The target is the sulfur carrier protein ThiS from Bacillales: MNLLINGETYHLDVTTLKEVVTYFGLQEGLVVTEIDGKIIDRSKWLNTKVEDGMTIELVHFVGGG

The starting binder is an antibody Fv with a heavy and a light chain: VH: QVQLVQSGAEVKKPGSSVKVSCKASGGNSKYYALSWVRQAPGQGLEWMGWIIPILGETNYAQKFQGRVIITADESSNTAYMELNSLKSEDTAVYYCAKIHQLGRVGAPGDSYRALDIWGQGTMVTVSS VL: DIVLTQTPLSLPVSLGDQASISCRSSQSVVDSNGNTFLHWYLQKPGQSPKLLIYKVSDRASGVPDRFSGSGSGTDFTLKISRVEAEDLGVYFCSQGVVGFPITFGAGTKLELK

The predicted pose of the binder on its target:
């Protein structure tokens, strides 16, 4: 399906928001996700279905220390 | 432009606790991280830990693990640093500072983790 | 922890002098992508530290071009081409390598002779 992620189009074979985060290989505890400007809590990622043409923002904090 | 305003100076007895506040104002991003750094009189800078308020994620320097608690109230844009079991060597100026550490998906290598905005500092004196 | 060693600890100058401050790290501050997490702060008397130089050589907003940073790997230098009165204070190097606690050098006091 086609997803708009951080302003760029991605063609991904995914079903859930968790799979989108996993595609980028990010440390989940340091990621905030938004769909249509609304934050989706990490506990809901597995049960959040993504749809073709959906707009997603991924904000990644660089951790460590 | 973001400003960090800290709570006022405190005088504490050994064995007590202190809780210093740091209010962020003038910024419009909910995506930031704050460090706490202290400076004993005439000494250098010592990093204590950081928090990402929107995630509630914290990381503490090993030296302070078990004595420091860093929290945030997202609704008021205020972070707090609580230091327990105070000793005379905890006498210092305590700073909050904003960390420049946001990464963007698809643009690796942009993060540099500098402390780009500092609060005015809070003097904490621990004396018997 | 990554230890940063600054030299000198005290640097007496006359106004208009050139100044040079060294920072050496106990291990590399460069990640696998080539990012270098070495920064410089200036703390003027009675003030909070302020970011001066980040990523070795990039000047923070409002920092005049008489300040320059250089170095690679473990050996870094801050230079001031012509010292002005507002440049007096303590200079700290710092590292922000991912996976390590943030650490600072002991500081270099730039002061009038």
């Amino acid at each position: 399906m086609n997803l708009l992620i951080n302003g760029e189009t991605y063609h991904l074979d995914v079903t859930t928001l968790k799979e989108v985060v996993t595609y980028f290989g990010l440390q989940e505890g340091l990621v905030v996700t938004e769909i249509d400007g609304k934050i989706i809590d990490r506990s809901k990622w597995l049960n959040t279905k993504v749809e073709d043409g959906m707009t997603i923002e991924l904000v990644h904090f660089v951790g460590g220390g | 432009q973001v400003q960090l305003v800290q709570s006022g100076a405190e005088v504490k007895k050994p064995g007590s606790s202190v809780k210093v506040s740091c209010k962020a104002s003038g910024g419009n991003s909910k995506y930031y991280a704050l460090s706490w750094v202290r400076q004993a009189p005439g000494q250098g800078l010592e990093w204590m830990g950081w928090i990402i308020p929107i995630l509630g994620e914290t990381n503490y320097a090993q030296k302070f693990q078990g004595r420091v608690i860093i929290t945030a109230d997202e609704s008021s844009n205020t972070a707090y640093m609580e230091l327990n079991s105070l000793k005379s060597e905890d006498t210092a100026v305590y700073y909050c500072a904003k960390i420049h550490q946001l990464g963007r998906v698809g643009a690796p290598g942009d993060s540099y983790r500098a402390l780009d905005i500092w609060g005015q500092g809070t003097m904490v004196t621990v004396s018997s | 922890d990554i230890v940063l060693t600054q030299t000198p600890l005290s640097l007496p100058v006359s106004l208009g002098d050139q100044a040079s401050i060294s920072c050496r790290s106990s291990q590399s501050v460069v990640d696998s992508n080539g990012n270098t997490f070495l920064h410089w702060y200036l703390q003027k008397p009675g003030q909070s530290p302020k970011l001066l130089i980040y990523k070795v050589s990039d000047r923070a907003s409002g920092v005049p071009d008489r300040f320059s940073g250089s170095g690679s790997g473990t050996d870094f230098t801050l230079k001031i081409s012509r010292v002005e009165a507002e440049d007096l204070g303590v200079y700290f190097c710092s590292q922000g390598v991912v996976g390590f606690p943030i650490t600072f050098g002991a500081g270099t006091k730039l002061e009038l002779k």

The site covers the target's strand residues Val32, Glu34 and Leu58 to Phe61, helix residue Phe24, loop residue Leu30, and the tail from Val62 to Gly65. Heavy CDR-H1 and CDR-H2 gather around target Phe61, CDR-H3 hydrogen-bonds along the target backbone, and light CDR-L3 meets the tail.

Binder residues are marked heavy or light and numbered sequentially along each chain; all others are the target's. Every structure and verdict here comes from calculation, with no affinity measured. Each candidate is made from, and compared with, the best design so far, called the reference.

## Candidate 1

Heavy Trp50 in CDR-H2 grazes target Leu30, Gly63 and Gly64, while heavy Gln101 in CDR-H3 packs against Val62 and pairs with its backbone. What follows from heavy W50S and Q101Y?

Prediction: The candidate ranks lower. No reliable pose emerges, so the contacts cannot show which mutation is responsible.

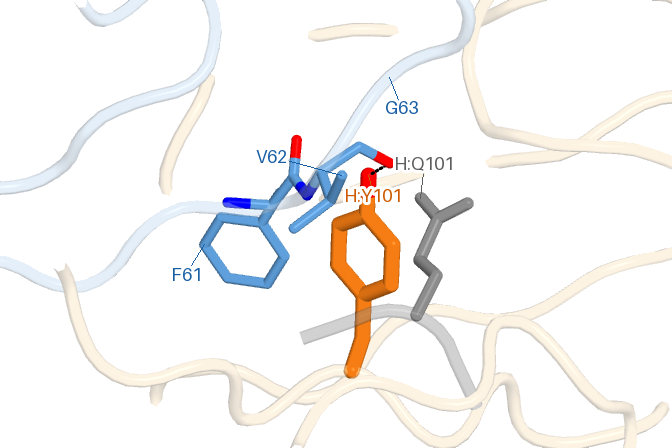
Heavy Q101Y near target Phe61, Val62 and Gly63, with the old side chain gray, the new one orange and target residues blue. Here and below, any dashes link polar atoms that lie close in one sampled model; the text counts only contacts that most of the models share.

## Candidate 2

Heavy Tyr32 in CDR-H1 brushes target Phe61, and heavy Gly103 in CDR-H3 shares a backbone hydrogen bond with His60. How do heavy Y32F and G103S fare?

Prediction: They leave the ranking about level and are not kept. Heavy Phe32 has no steady contact, while heavy Ser103 retains the bond and adds packing on His60. Position 103 appears to have room for a side chain.

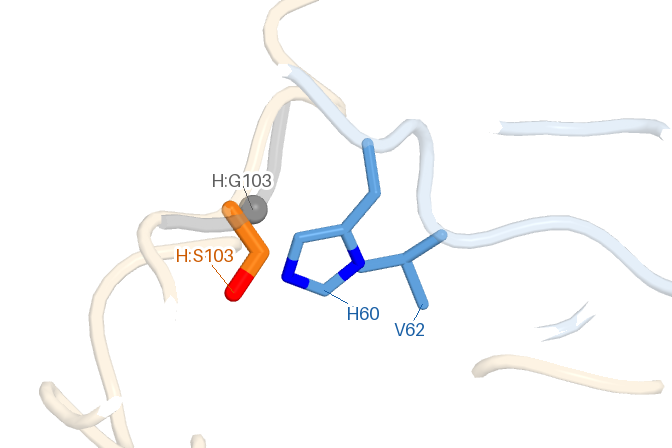
Heavy G103S beside target His60 and Val62.

## Candidate 3

Heavy Leu102 in CDR-H3 rests on target Phe61. What does heavy L102A do?

Prediction: The score is essentially unchanged, and the reference stays. Alanine still reaches Phe61, suggesting that a methyl group suffices here.

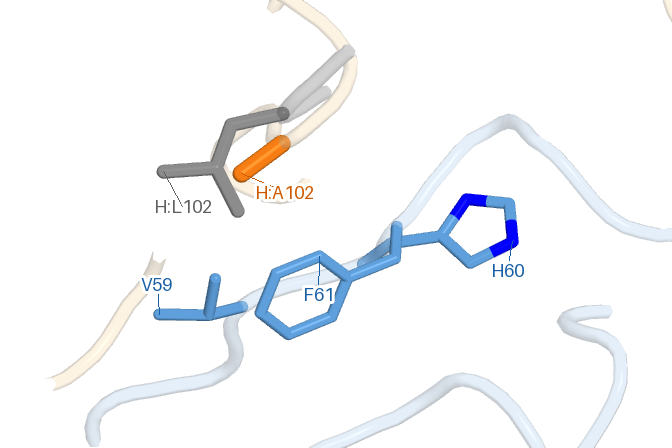
Heavy L102A with target Val59, His60 and Phe61.

## Candidate 4

Heavy Tyr31 covers target Val32, Val59 and Phe61 and hydrogen-bonds to Glu34. Heavy Ile54 packs on Phe61, heavy Val105 packs on Phe24 and Leu58, and heavy Arg113 bonds to the Gly64 backbone. What comes of heavy Y31W, I54V, V105I and R113L?

Prediction: The calculation disfavors the set and finds no dependable pose. Losing the tyrosine hydroxyl or the arginine's hydrogen bond may matter, but neither is isolated.

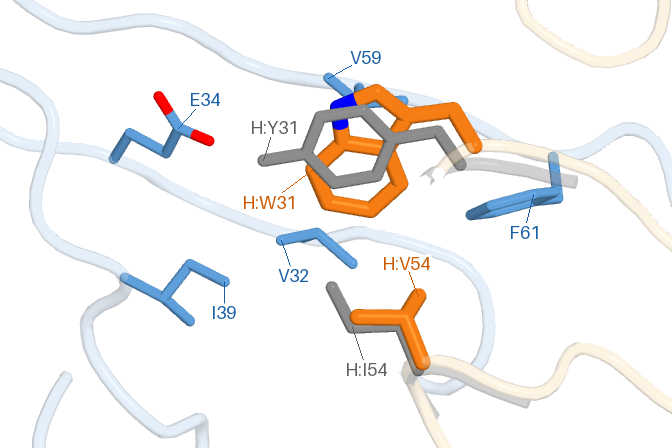
Heavy Y31W and I54V, overlaid on the reference pose, with target Val32, Glu34, Ile39, Val59 and Phe61.

## Candidate 5

Heavy Leu102 contacts target Phe61, heavy Gly103 pairs with the His60 backbone, heavy Ala107 has no steady partner, and light Phe100 skims Gly64 and Gly65. How do heavy L102A, G103Y and A107K perform with light F100Q?

Prediction: The combination is predicted to boost binding, and all four mutations enter the reference. Heavy Tyr103 keeps the backbone bond and packs on His60 and Val62. Heavy Lys107 packs on Asn6, bonds to its backbone and forms a salt bridge with Glu8. Heavy Ala102 still meets Phe61, and light Gln100 only grazes Gly65. Since L102A alone is neutral, the added ring and charge pair are plausible contributors, though their shares are unknown.

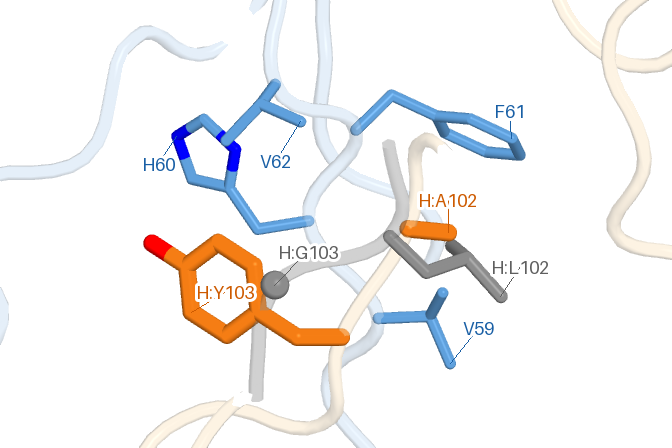
Heavy G103Y and L102A along target Val59, His60, Phe61 and Val62.

## Candidate 6

Heavy Ile52 contacts target Phe61, and heavy Ile54 contacts Val32, Ile39 and Phe61. Heavy Tyr103 lies against His60 and Val62, and light Gly99 brushes the glycine tail. What happens with heavy I52N, I54L and Y103F plus light G99D?

Prediction: This candidate is far inferior by the score, and its pose is uncertain. A polar asparagine may suit the Phe61 ring poorly, but any of the mutations could contribute.

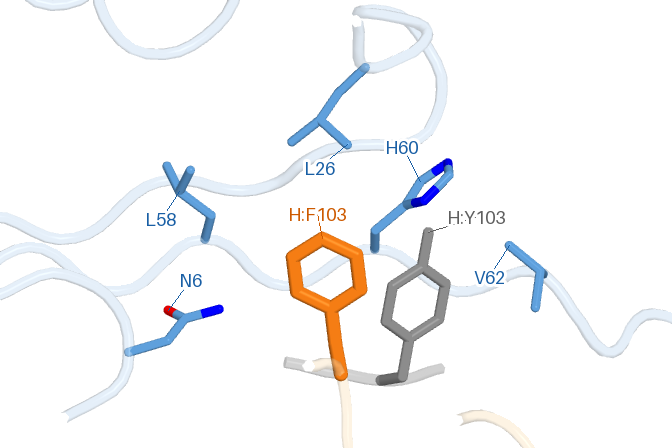
Heavy Y103F with target Asn6, Leu26, Leu58, His60 and Val62.

## Candidate 7

Heavy Gln101 packs on target Val62 and hydrogen-bonds to its backbone. What is the effect of heavy Q101N?

Prediction: It ranks higher and is carried forward. Asparagine keeps only the backbone-to-backbone bond, and heavy Trp50 and Arg113 also give up contacts with the tail. These losses do not explain the gain; perhaps a shorter side chain fits more easily beside the paired backbones.

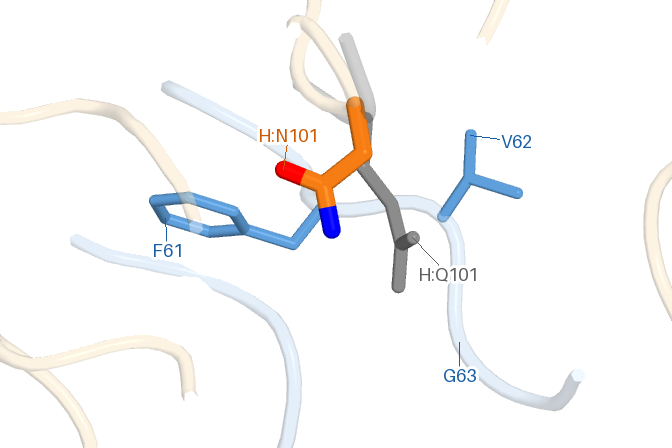
Heavy Q101N beside target Phe61, Val62 and Gly63.

## Candidate 8

Neither heavy Gly109 in CDR-H3 nor light Val97 in CDR-L3 steadily touches the target. Where do heavy G109N and light V97L place the design?

Prediction: The calculation favors the pair, and both join the reference. Neither new residue makes a steady contact. However, heavy Lys107 regains its salt bridge with target Glu8, which had lapsed, while heavy Ser111 stops packing on Val62. An indirect effect on loop shape is possible.

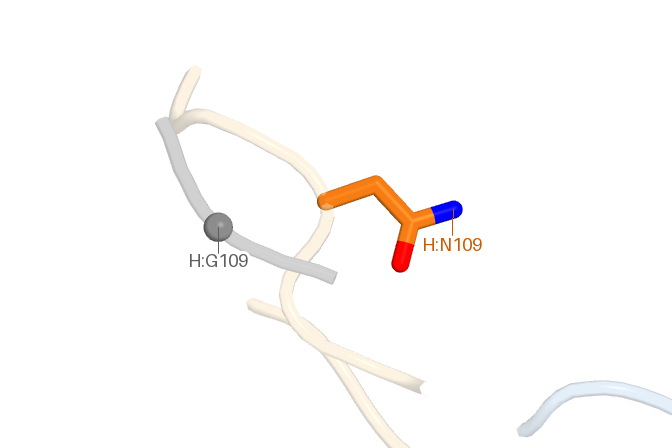
Heavy G109N, with no target residue near enough to draw.

## Candidate 9

Heavy Lys30 in CDR-H1 forms a salt bridge with target Glu34, and heavy Glu57 grazes Gly29. Heavy Pro108 and light Gly96 lack steady contacts. How do heavy K30S, E57V and P108E fare with light G96A?

Prediction: They are expected to diminish binding sharply. Heavy Ser30 loses Glu34, heavy Val57 merely brushes Gly29 and Leu30, and the other two gain no partner. Heavy Lys107 also loses its bridge to Glu8. Leaving both glutamates without their lysines is a likely cost.

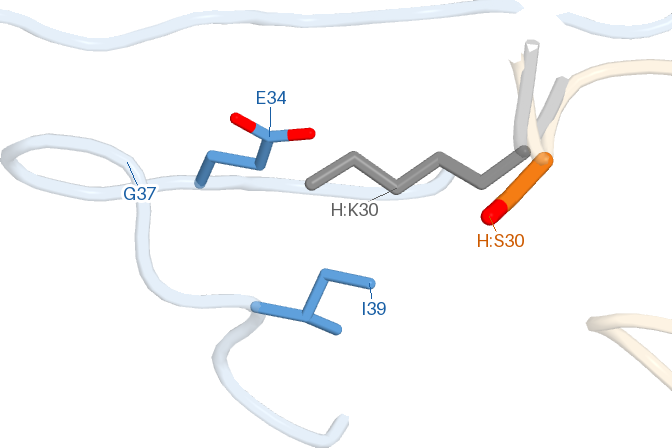
Heavy K30S near target Glu34, Gly37 and Ile39.

## Candidate 10

Heavy Lys107 engages target Asn6 and Glu8, heavy Ser111 and Arg113 lightly touch the tail, and light Val30 has no steady contact. What results from heavy K107S, S111A and R113G with light V30L?

Prediction: The design ranks much lower. Heavy Ser107, short and uncharged, holds neither Asn6 nor Glu8, while the other mutated positions change little in their contacts. The lysine is the likeliest loss, and new light-chain packing on the tail does not make up the difference.

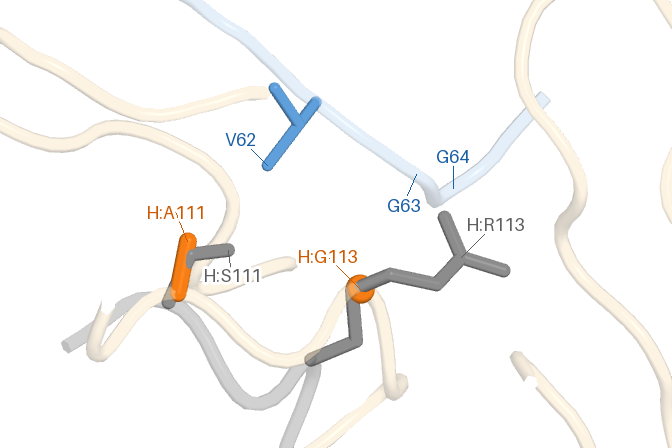
Heavy R113G and S111A near target Val62, Gly63 and Gly64.

## Candidate 11

Heavy Lys30 pairs with target Glu34, and heavy Tyr103 packs on His60 and Val62. What do heavy K30R and Y103K bring?

Prediction: They are strongly disfavored by the calculation. Heavy Arg30 preserves the salt bridge and adds contact with Ile39. Heavy Lys103 keeps its backbone bond but loses the packing, which points, without proof, to a flexible charged chain being a poor substitute for the ring.

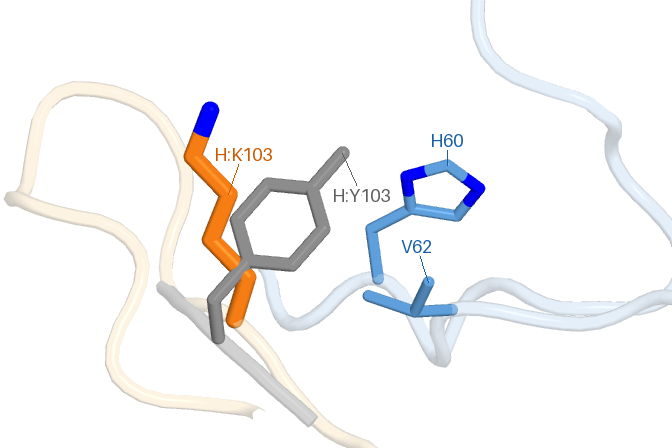
Heavy Y103K beside target His60 and Val62.

## Candidate 12

Heavy Lys107 packs on target Asn6, bonds to its backbone and pairs with Glu8. How does heavy K107R compare?

Prediction: It is markedly inferior by the score. Arginine retains the hydrogen bond but loses the packing and the salt bridge. Positive charge alone seems insufficient, and the broad guanidinium group may not fit where lysine's compact amine does.

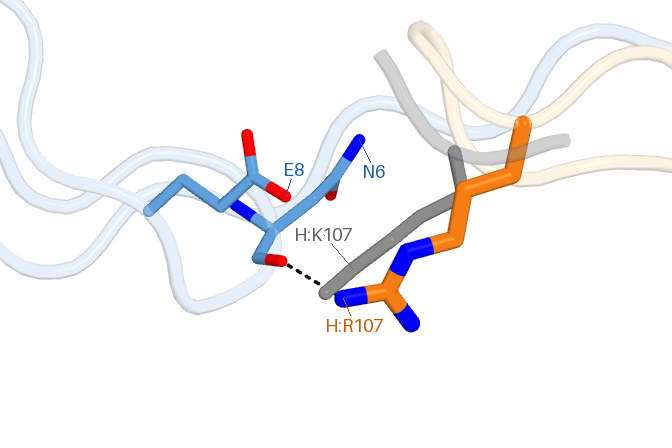
Heavy K107R with target Asn6 and Glu8.

## Candidate 13

Heavy Tyr32 brushes target Phe61. Heavy Val105 sits against Phe24, Leu26 and Leu58, and its backbone bonds to Asn6 and Leu58. What follows from heavy Y32T and V105N?

Prediction: The candidate ranks far lower. Heavy Thr32 has no steady contact. Heavy Asn105 packs only on Asn6 and Phe24, its backbone bonds are gone, and heavy Lys107 loses its hold. A polar amide probably suits this hydrophobic patch badly, although Y32T may share the blame.

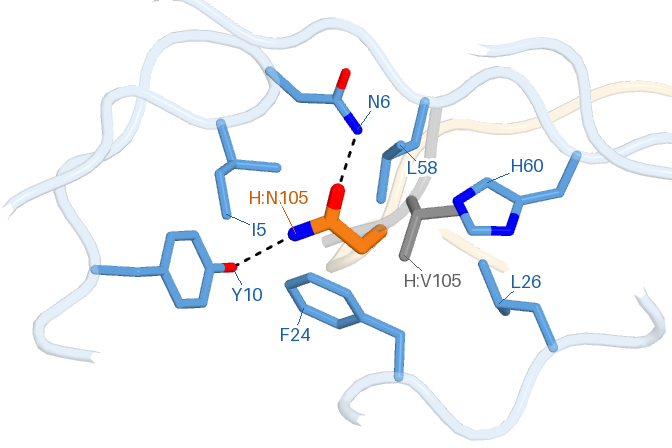
Heavy V105N among target Ile5, Asn6, Tyr10, Phe24, Leu26, Leu58 and His60.

## Candidate 14

Heavy Gly106 in CDR-H3 makes only glancing contact with target Glu8 and Tyr10. What does heavy G106L do?

Prediction: A large drop in binding is predicted. Leucine packs on Asn6, Phe24 and Leu26, but heavy Val105 loses Phe24 and heavy Arg104 loses Val59. The new side chain seems to compete with its neighbor, and the loop may need glycine's flexibility.

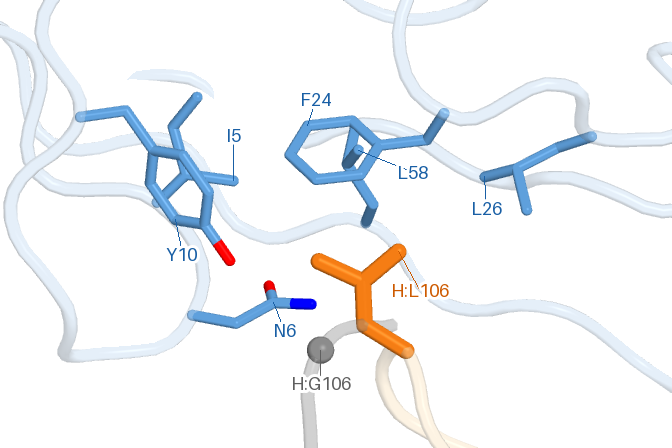
Heavy G106L among target Ile5, Asn6, Tyr10, Phe24, Leu26 and Leu58.

## Candidate 15

Heavy Ile54 contacts target Val32, Ile39 and Phe61, while heavy Asn59 and Ser111 skim the tail. Heavy Arg104 packs on Asn6 and Val59 and forms a salt bridge with Glu57. How do heavy I54R, N59W, R104Y and S111N perform?

Prediction: The calculation heavily disfavors them and yields no trustworthy pose. Placing a charge on a hydrophobic surface and removing the partner of Glu57 are both plausible causes.

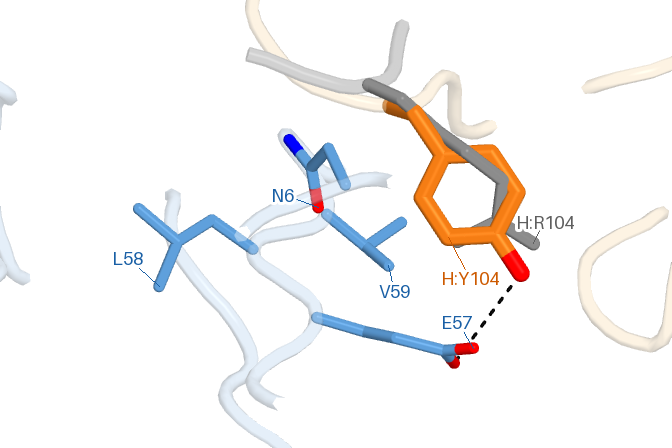
Heavy R104Y with target Asn6, Glu57, Leu58 and Val59.

## Candidate 16

Heavy Tyr32 lies just within reach of target Phe61. What is the effect of heavy Y32W?

Prediction: The design is much inferior by the score. Tryptophan makes no steady contact, and heavy Lys107 loses its bridge to Glu8. Direct contacts at position 32 explain little. Since phenylalanine is tolerated in candidate 2, a ring of that size may help support the binder's loops.

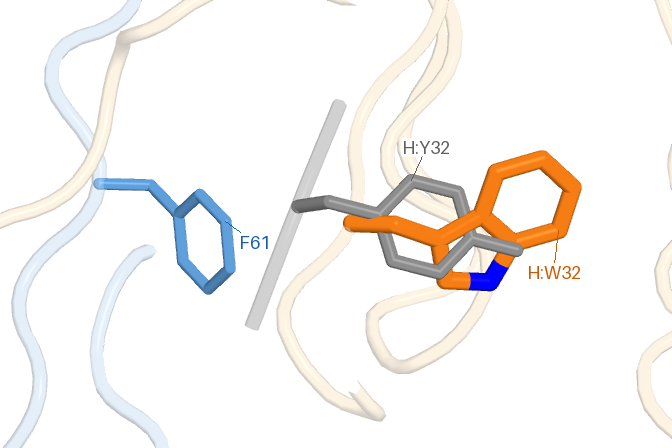
Heavy Y32W near target Phe61.

## Candidate 17

Heavy Asn101 pairs with the backbone of target Val62, and heavy Ala102 touches Phe61. What comes of heavy N101Y and A102Y?

Prediction: The pair ranks lower. The backbone bond survives, and heavy Tyr102 packs on both Val59 and Phe61, so the contacts give no clear cause. Crowding is possible, as candidate 1 also puts tyrosine at 101 and ranks lower.

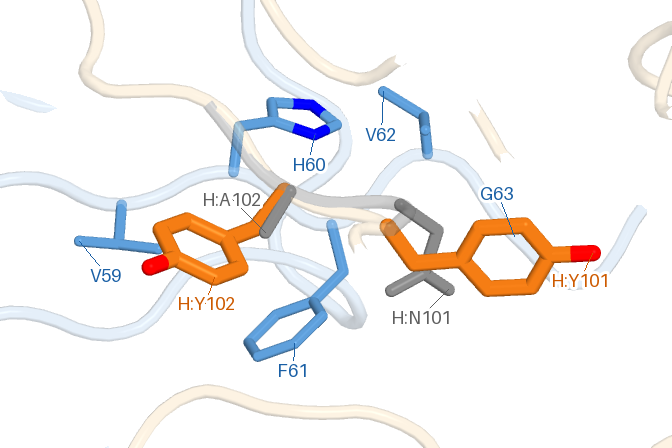
Heavy N101Y and A102Y along target Val59 to Gly63.

## What the target asks of a binder

The best design overall is candidate 8: VH: QVQLVQSGAEVKKPGSSVKVSCKASGGNSKYYALSWVRQAPGQGLEWMGWIIPILGETNYAQKFQGRVIITADESSNTAYMELNSLKSEDTAVYYCAKIHNAYRVGKPNDSYRALDIWGQGTMVTVSS VL: DIVLTQTPLSLPVSLGDQASISCRSSQSVVDSNGNTFLHWYLQKPGQSPKLLIYKVSDRASGVPDRFSGSGSGTDFTLKISRVEAEDLGVYFCSQGLVGQPITFGAGTKLELK

It carries heavy Q101N, L102A, G103Y, A107K and G109N with light V97L and F100Q. It ranks far above the start, and its predicted interface is moderately confident.

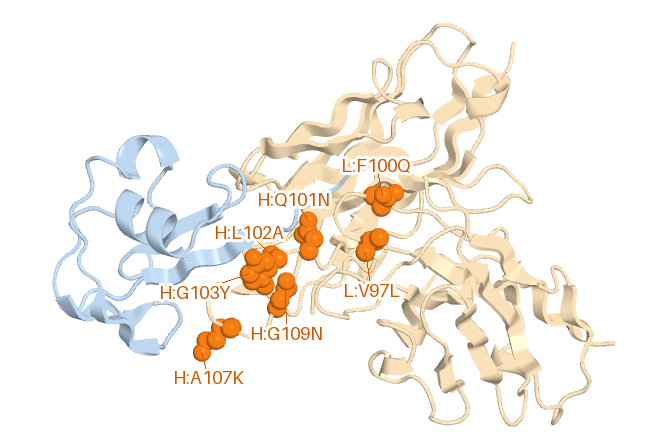
The final complex, with the target pale blue, the binder pale orange and side chains that differ from the start as orange spheres.

The predictions favor a CDR-H3 that pairs its backbone with target Leu58, His60 and Val62. Along it, they favor a compact asparagine at heavy 101, tyrosine at 103 against His60 and Val62, and valine at 105 against Phe24, Leu26 and Leu58. Alanine suffices at heavy 102, and glycine is preferred to leucine at 106.

The best model covers target Phe61 and its hydrophobic neighbors with heavy Tyr31, Ile52, Ile54 and Leu55. It matches target Glu34, Glu57 and Glu8 with heavy Lys30, Arg104 and Lys107. Of these charged positions, only 107 is tested alone, and lysine there is strongly preferred to arginine.

The calculations argue against polar or charged residues on the hydrophobic patches, bulky rings at heavy 101, tryptophan at heavy 32, and changes that pull heavy Lys107 away from target Asn6 and Glu8.